User: How does a nanobody grip a surface that mixes hydrophobic side chains with charged ones, which are costly to pull out of water? The target is an archaeal MPN domain-containing protein.

Target sequence: MSRRKVWGIEREVLEMINQASRRTHPLEFVAAMRAEEGVIYELVLLPGSISSEGSATFPSFNLPIDLSIVGSVHSHPGPSNEPSEADLHLFSSYGSTHIITCVPYDMSSWRCYDRQGRPVELQVV

Starting nanobody: QLQLVESGGGLVQAGGSMRLSCAASRNVGFLTVGWHRQAPGKQRELVAKIYLLETDYADSVKGRFTISRDNTKNTVYLQMNSLKVEDTAVYYCAALNEFSGKEYWGQGTQVTVSS

The two are predicted to dock like this:
């Protein structure tokens, strides 16, 4: 079954991302994202989602985990939501849709990227 | 819309054990989920809460109650051991988005501890 391209994200999901990021700061937080009908509606907590050493090792998924998982989200402890080299490696090897948030972890702090690390727009629904 | 449904309440003898379950319609691992209780004629009080890997308990239940989560079932549990008559109350599951202040509450489940 082919998946619909991701075009949107529920506001509540962004609120959950911001809460998790604020509560784990300055540790990096990482989660998987689930979508339905092209809309990201749920976060999935992964083993190792919070690390004092940052996200040097990204989560390993047991395959197949869930066909509705479309990508990842993680936080940066600084003010930039631009992907690092490690982030770009993750994006290219897992999922089609990725979000990075950064300090101050509010509704303007996040950005979405495709598998190649190019910015994409998502509608907040 | 997030919905919470409690189960597992009932009658138990003092000194006994009981496990409450809070089934969520979505993953709640990224919300603060807590158990609250309200005894007859008293104000509702927080019993235990969990957020990610952090747990916190009211002093009156420390060492006797354990909150836990199974994310594969979208369920939060309250394991209650060494129950006392004063633990008799309606127990409510609640989830809180601390960023937005939104609260979600279940309907409650009665726990009655008899001597």
């Amino acid at each position: 079954m082919s998946r619909r391209k991701v075009w949107g994200i529920e506001r509540e999901v962004l609120e959950m991302i911001n809460q998790a990021s604020r509560r784990t700061h300055p540790l990096e937080f990482v989660a998987a994202m689930r979508a339905e009908e092209g809309v990201i509606y749920e976060l999935v907590l992964l083993p190792g989602s919070i690390s004092s050493e940052g996200s040097a090792t990204f989560p390993s998924f047991n395959l197949p985990i869930d066909l509705s998982i479309v990508g990842s989200v993680h936080s940066h402890p600084g003010p930039s939501n631009e992907p690092s080299e490690a982030d770009l490696h993750l994006f290219s090897s897992y999922g089609s849709t990725h979000i990075i948030t950064c300090v101050p972890y509010d509704m303007s702090s996040w950005r979405c990227y495709d598998r190649q690390g190019r910015p994409v727009e998502l509608q907040v629904v | 819309q997030l919905q919470l449904v409690e189960s597992g309440g009932g009658l138990v003898q003092a000194g006994g054990s009981m496990r409450l379950s809070c089934a969520a319609s979505r993953n709640v691992g990224f919300l603060t989920v807590g158990w609250h209780r309200q005894a007859p004629g008293k104000q509702r009080e927080l019993v235990a809460k969990i957020y990610l890997l952090e747990t916190d308990y009211a002093d009156s239940v420390k060492g006797r109650f354990t909150i836990s989560r199974d994310n594969t079932k979208n369920t939060v549990y309250l394991q209650m051991n060494s129950l006392k008559v004063e633990d008799t109350a309606v127990y409510y599951c609640a989830a809180l988005n601390e960023f937005s202040g939104k609260e979600y509450w279940g309907q409650g489940t009665q726990v009655t501890v008899s001597s």

Reply: It has to cover the nonpolar surface while giving buried polar groups new partners, here across a helix and neighbouring strands and loops. All structures and binding effects discussed are computed, not measured. Numbering runs sequentially along each chain, without an antibody scheme.

User: The first round is S100T, in the binder's CDR3 loop, where serine only grazes target E15. What happens?

Reply: Predicted binding is essentially unchanged, so the starting design remains the current lead. The threonine cannot be placed reliably, leaving the role of its extra methyl group unclear.

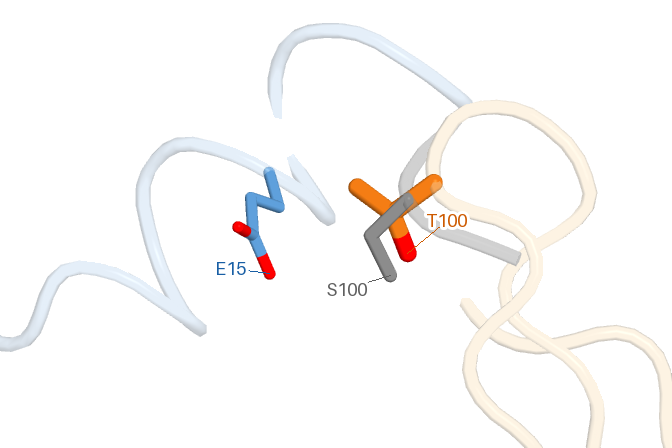
S100T is overlaid on the earlier pose near target E15, with the old side chain gray, the new one orange and target residues blue. The close-ups each come from a single predicted structure, whose polar contacts are dashed; only those that persist from model to model count as bonds in the text.

User: What about Y51L in CDR2? The tyrosine lies against target Q19 and R23 and hydrogen-bonds to the backbone of A20.

Reply: Again predicted binding is about the same, and the mutation is not kept. The model gives no dependable pose, so contacts cannot explain why leucine is tolerated in this design.

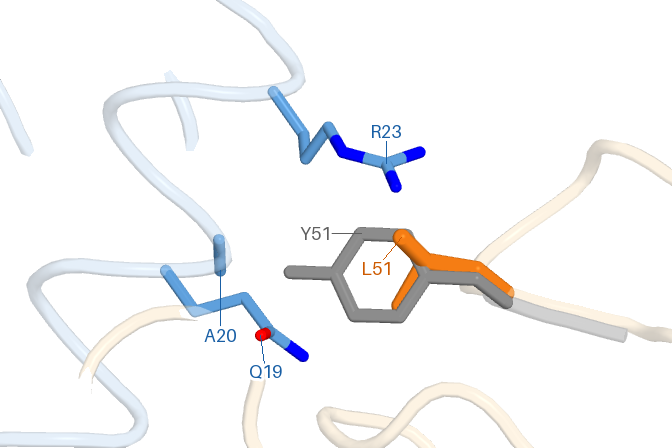
Y51L is shown with target Q19, A20 and R23.

User: G29A adds a methyl group in CDR1, where the glycine has no lasting contact with the target.

Reply: Predicted binding is greatly improved, and this becomes the current lead. Alanine makes no steady contact either, but binder N27 gains a hydrogen bond to the backbone of target L43, and binder T32 gains one to target Q19. The backbone of binder F99 loses its bond to Q19. Alanine restricts backbone motion more than glycine, so it may settle the loop into a shape that suits the site.

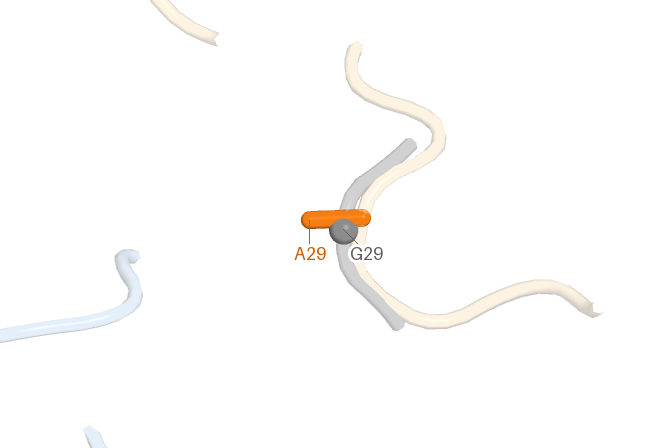
G29A is shown with no target residue near enough to draw.

User: With A29 in place, what does Y51I do? The tyrosine still touches target Q19 and R23 and bonds to the A20 backbone.

Reply: It sharply reduces predicted binding. Of those partners isoleucine keeps only R23, and binder T32 loses its bond to target Q19, although binder L52 now reaches target A20. A branched aliphatic side chain probably cannot replace the ring and hydroxyl in this lead's arrangement.

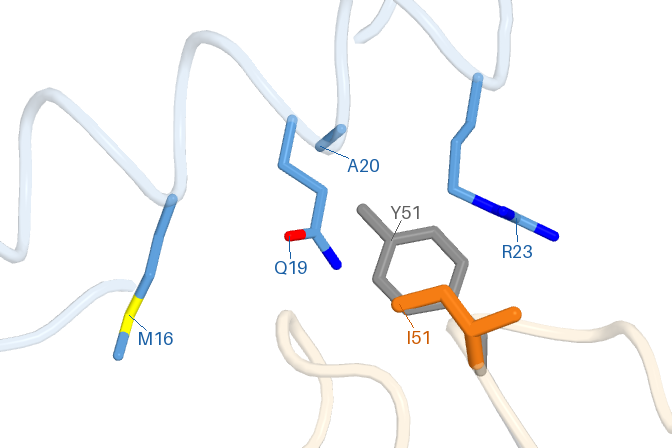
Y51I is shown with target M16, Q19, A20 and R23.

User: F30T changes a CDR1 ring that nestles among target M16, F29, A31, L43, V44 and L45. How does it fare?

Reply: Predicted binding is greatly reduced, and no reliable pose emerges. Those target residues form a hydrophobic patch where helix, strand and loop meet, and threonine is presumably too small and polar to cover it.

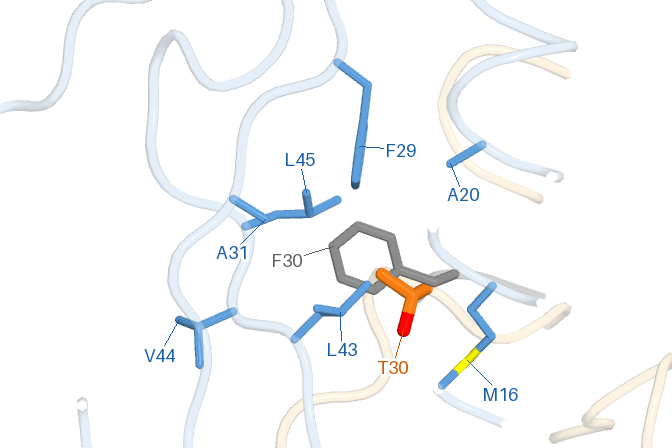
F30T is shown amid target M16, F29, A31, L43, V44 and L45.

User: And N27V, also in CDR1? The asparagine rests on target E42 and hydrogen-bonds to the L43 backbone.

Reply: Predicted binding is reduced. Valine still lies against target E42 and bonds to it through its own backbone, but the L43 bond is gone. This target strand seems to favor a side chain that can hydrogen-bond, which valine's cannot.

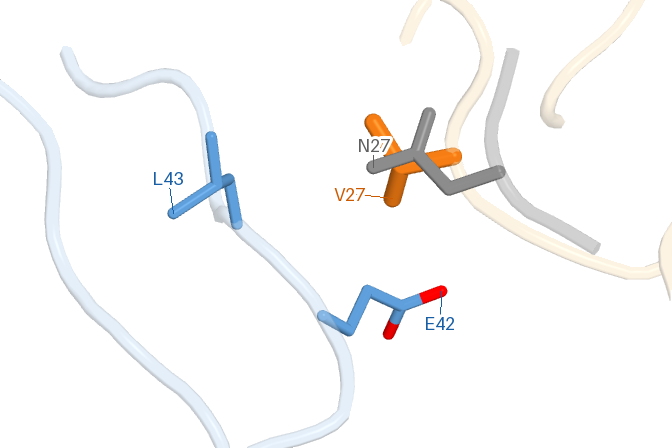
N27V is shown beside target E42 and L43.

User: Y104F removes the hydroxyl from a CDR3 tyrosine that hydrogen-bonds to target E12.

Reply: That leaves predicted binding roughly unchanged, and the current lead keeps its tyrosine. Phenylalanine merely brushes E12. The lost bond apparently contributes little, perhaps because water serves the glutamate about as well.

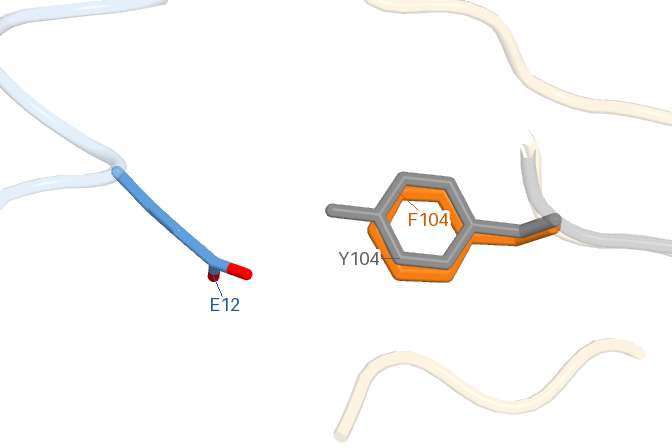
Y104F is shown next to target E12.

User: What about F99Q? In the current lead, this CDR3 ring contacts target E15, N18, Q19 and R22 on the helix, plus D106 and M107 in a loop.

Reply: There is a large reduction in predicted binding. Glutamine touches target E15 and hydrogen-bonds to R22, but gives up the ring's other contacts. Even polar residues offer carbon surfaces to pack against, and a broad ring likely spans them better than a slender amide.

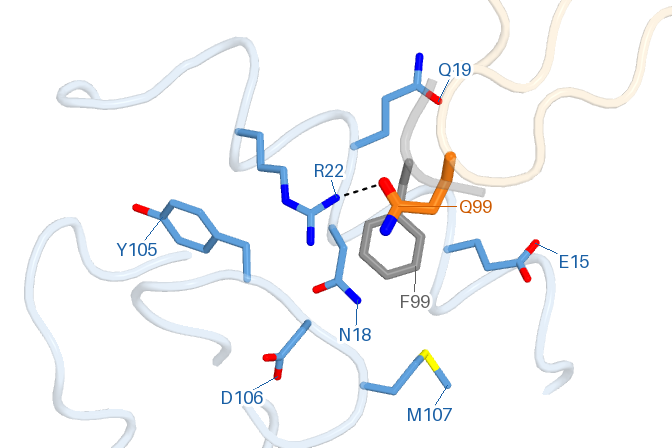
F99Q is shown with target E15, N18, Q19, R22, D106 and M107.

User: Next door is E98S. The glutamate forms a salt bridge with target R23, leans on Q19 and bonds to Q19 through its own backbone.

Reply: Predicted binding is strongly reduced. Serine still touches target Q19, but both the salt bridge and the backbone bond vanish, as do the bonds that binder N27 and T32 gain with G29A. Losing the charge pair may loosen the interface well beyond CDR3.

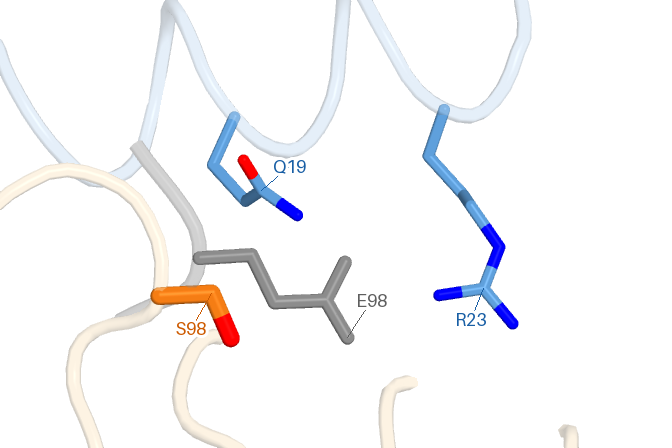
E98S is shown with target Q19 and R23.

User: E98M puts a long, neutral side chain in place of that same partner of target Q19 and R23. What follows?

Reply: Here too predicted binding is greatly reduced. With no trustworthy pose, the explanation is tentative, but length alone seems a poor substitute for a negative charge facing the arginine.

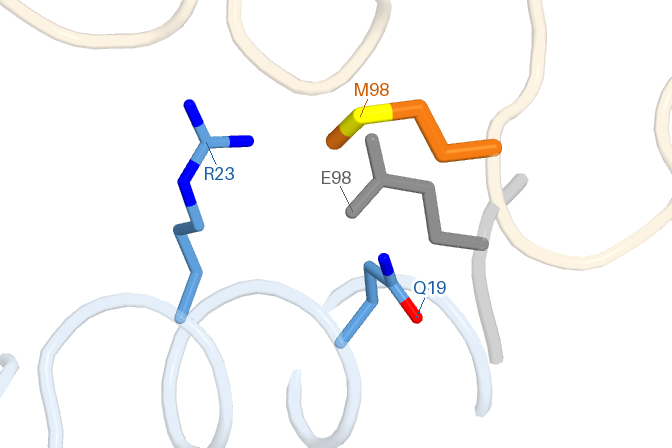
E98M is shown with target Q19 and R23.

User: Back in CDR1, how does F30M do in the ring's place among target M16, F29, A31 and L43 through L45?

Reply: It reduces predicted binding by a wide margin, and the methionine's placement is uncertain. Taken with F30T, this suggests the patch needs the bulk and rigid shape of a ring as well as hydrophobicity.

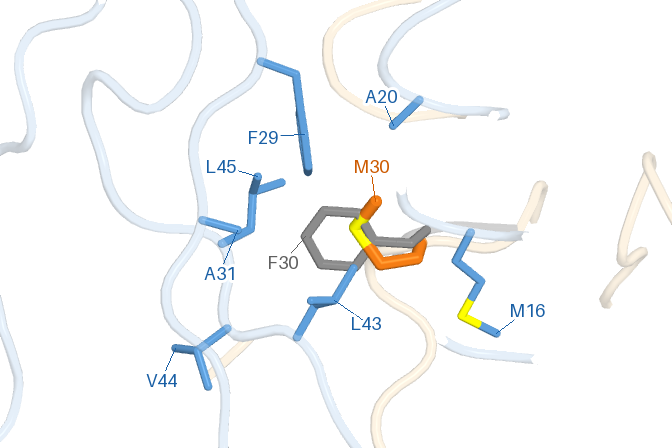
F30M is shown amid target M16, F29, A31, L43, V44 and L45.

User: S100M replaces a serine that, in the current lead, sits against target E15.

Reply: Predicted binding is heavily reduced, with no clear pose to inspect. Since threonine is tolerated in the starting design, the position may need a small or polar residue, though the two mutations are made in different leads.

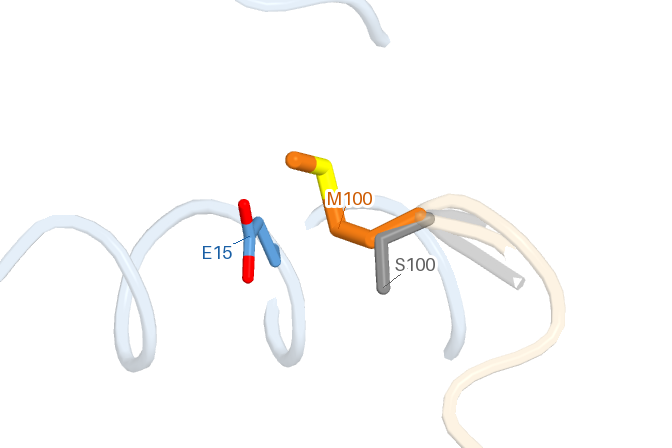
S100M is overlaid on the earlier pose near target E15.

User: What does E98N do, exchanging the acid that meets target Q19 and R23 for a shorter amide?

Reply: Predicted binding is again far reduced, and the new contacts are unresolved. Serine, methionine and asparagine all lack the charge, which points to the salt bridge with target R23 as the likely common loss.

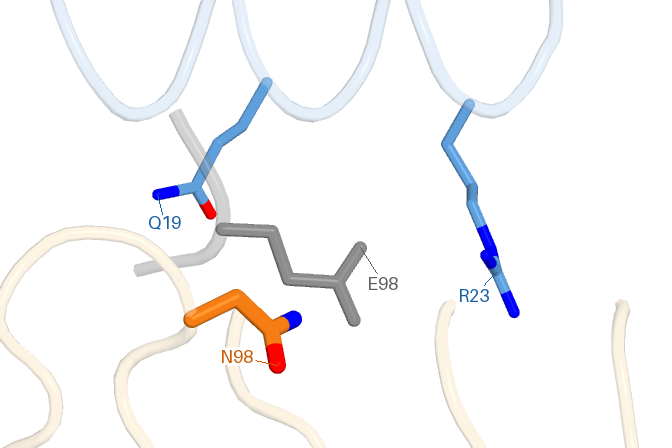
E98N is shown with target Q19 and R23.

User: Y51N brings that amide to where tyrosine contacts target Q19, R23 and the A20 backbone.

Reply: The result is greatly reduced predicted binding. Asparagine scarcely reaches target R23 and makes no bond to A20, while binder F30 loses contact with target M16. A polar group apparently does little here without the ring's reach.

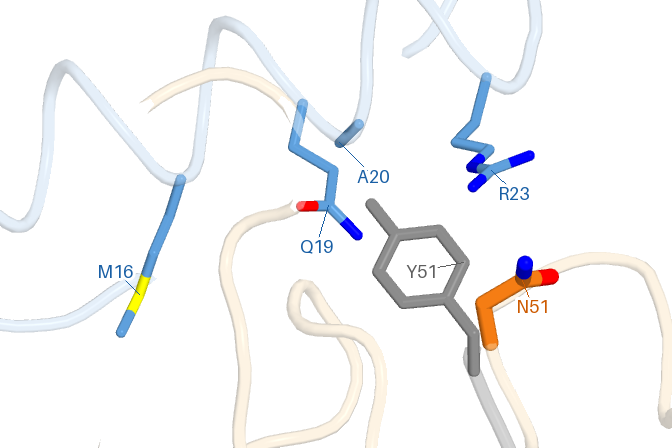
Y51N is shown with target M16, Q19, A20 and R23.

User: F99Y adds a hydroxyl to the ring lying against target E15, N18, Q19, R22, D106 and M107. What is the effect?

Reply: Predicted binding is much improved, and the current lead now carries G29A and F99Y. Tyrosine keeps all those contacts and adds a hydrogen bond to the backbone of target M107. Elsewhere, binder N27 bonds to target E42, binder N97 bonds to the backbone of target E15, and binder K102 forms a salt bridge with E15. The hydroxyl probably anchors a ring that already fits, helping its neighbours settle.

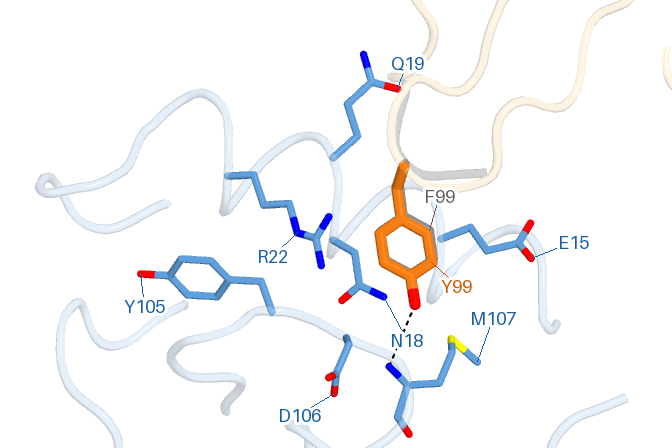
F99Y is shown with target E15, N18, Q19, R22, D106 and M107.

User: Y99E then puts an acid in place of that tyrosine, which spans the target's helix and loop and bonds to M107.

Reply: This reduces predicted binding substantially. Glutamate forms a salt bridge with target R22 and touches E15 and Q19, but loses N18, D106 and M107. As with glutamine, a polar link to R22 seems unable to repay the loss of the ring.

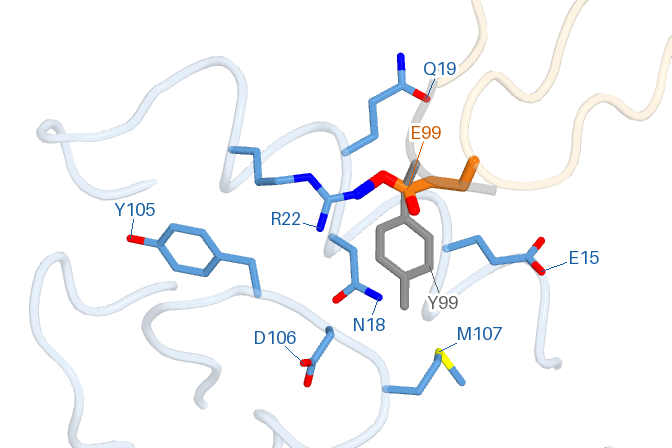
Y99E is shown with target E15, N18, Q19, R22, D106 and M107.

User: How about Y51A, which trims the side chain meeting target Q19, A20 and R23 to a methyl?

Reply: Predicted binding is greatly reduced. Alanine touches only target R23, and binder F30 loses target M16, though binder L53 picks up target T24 and I50. Removing the ring may let the loops shift into a poorer fit.

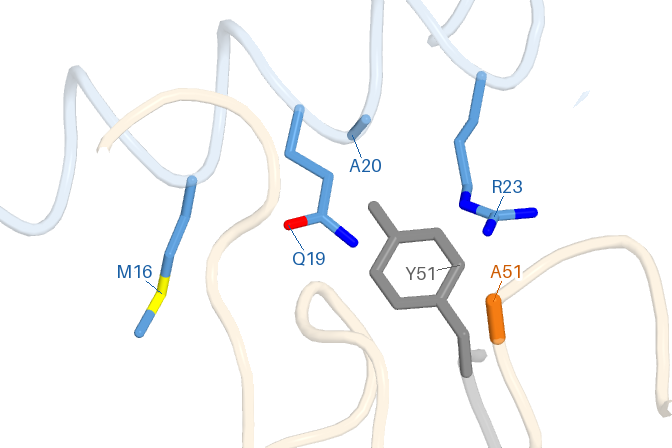
Y51A is shown with target M16, Q19, A20 and R23.

User: And Y51L on the current lead, where tyrosine still lies on target Q19 and R23 and bonds to the A20 backbone?

Reply: This time predicted binding is sharply reduced. Leucine retains only R23, and the bonds from binder N27 to target E42 and binder T32 to target Q19 disappear, despite some new contacts nearby. The same mutation is neutral in the starting design, so tyrosine's value seems to depend on context, perhaps emerging once the surrounding loops are better seated.

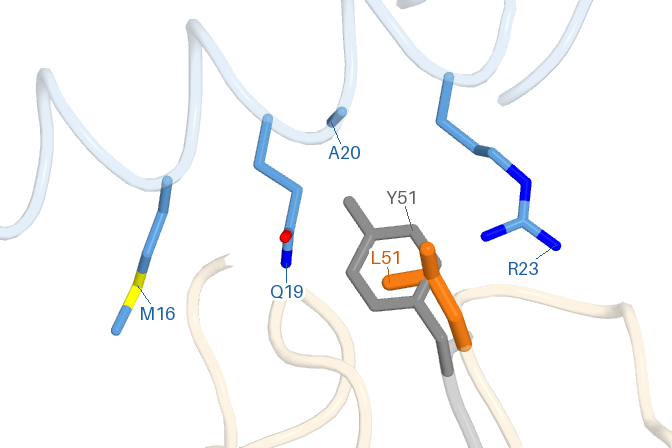
Y51L is shown with target M16, Q19, A20 and R23.

User: Which design comes out best overall?

Reply: The one carrying G29A and F99Y. Its predicted binding is greatly improved over the start, and its interface is modelled with confidence.

Final sequence: QLQLVESGGGLVQAGGSMRLSCAASRNVAFLTVGWHRQAPGKQRELVAKIYLLETDYADSVKGRFTISRDNTKNTVYLQMNSLKVEDTAVYYCAALNEYSGKEYWGQGTQVTVSS

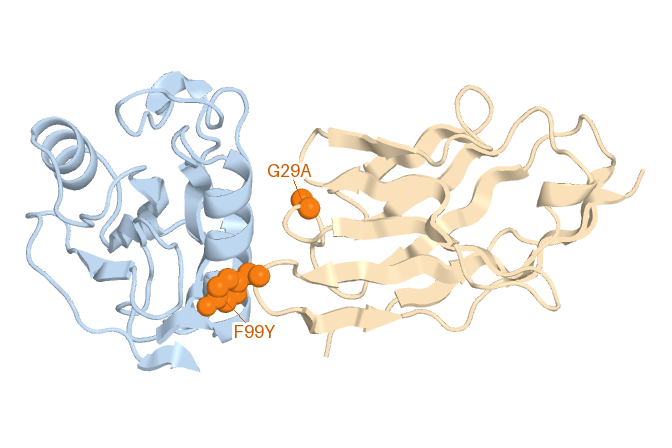
The whole complex is shown with the target pale blue, the binder pale orange and the side chains from G29A and F99Y as orange spheres.

User: So what does this target want from a binder?

Reply: The predictions favor an aromatic anchor from each binder loop: F30 on the hydrophobic patch, Y51 against target Q19 and R23, and Y99 between the helix and the loop holding target M107. Both tyrosines combine packing with a hydrogen bond to the target's backbone. They are best accompanied by glutamate at binder position 98, facing target R23, asparagine at 27, beside target E42, and alanine at 29, which probably shapes CDR1.

The predictions argue against replacing those rings with aliphatic or small polar side chains, removing the charge at 98, or putting a residue as long as methionine at 100. The hydroxyl of binder Y104 appears dispensable, and a new hydrogen bond or salt bridge at 99 is not expected to make up for lost aromatic packing.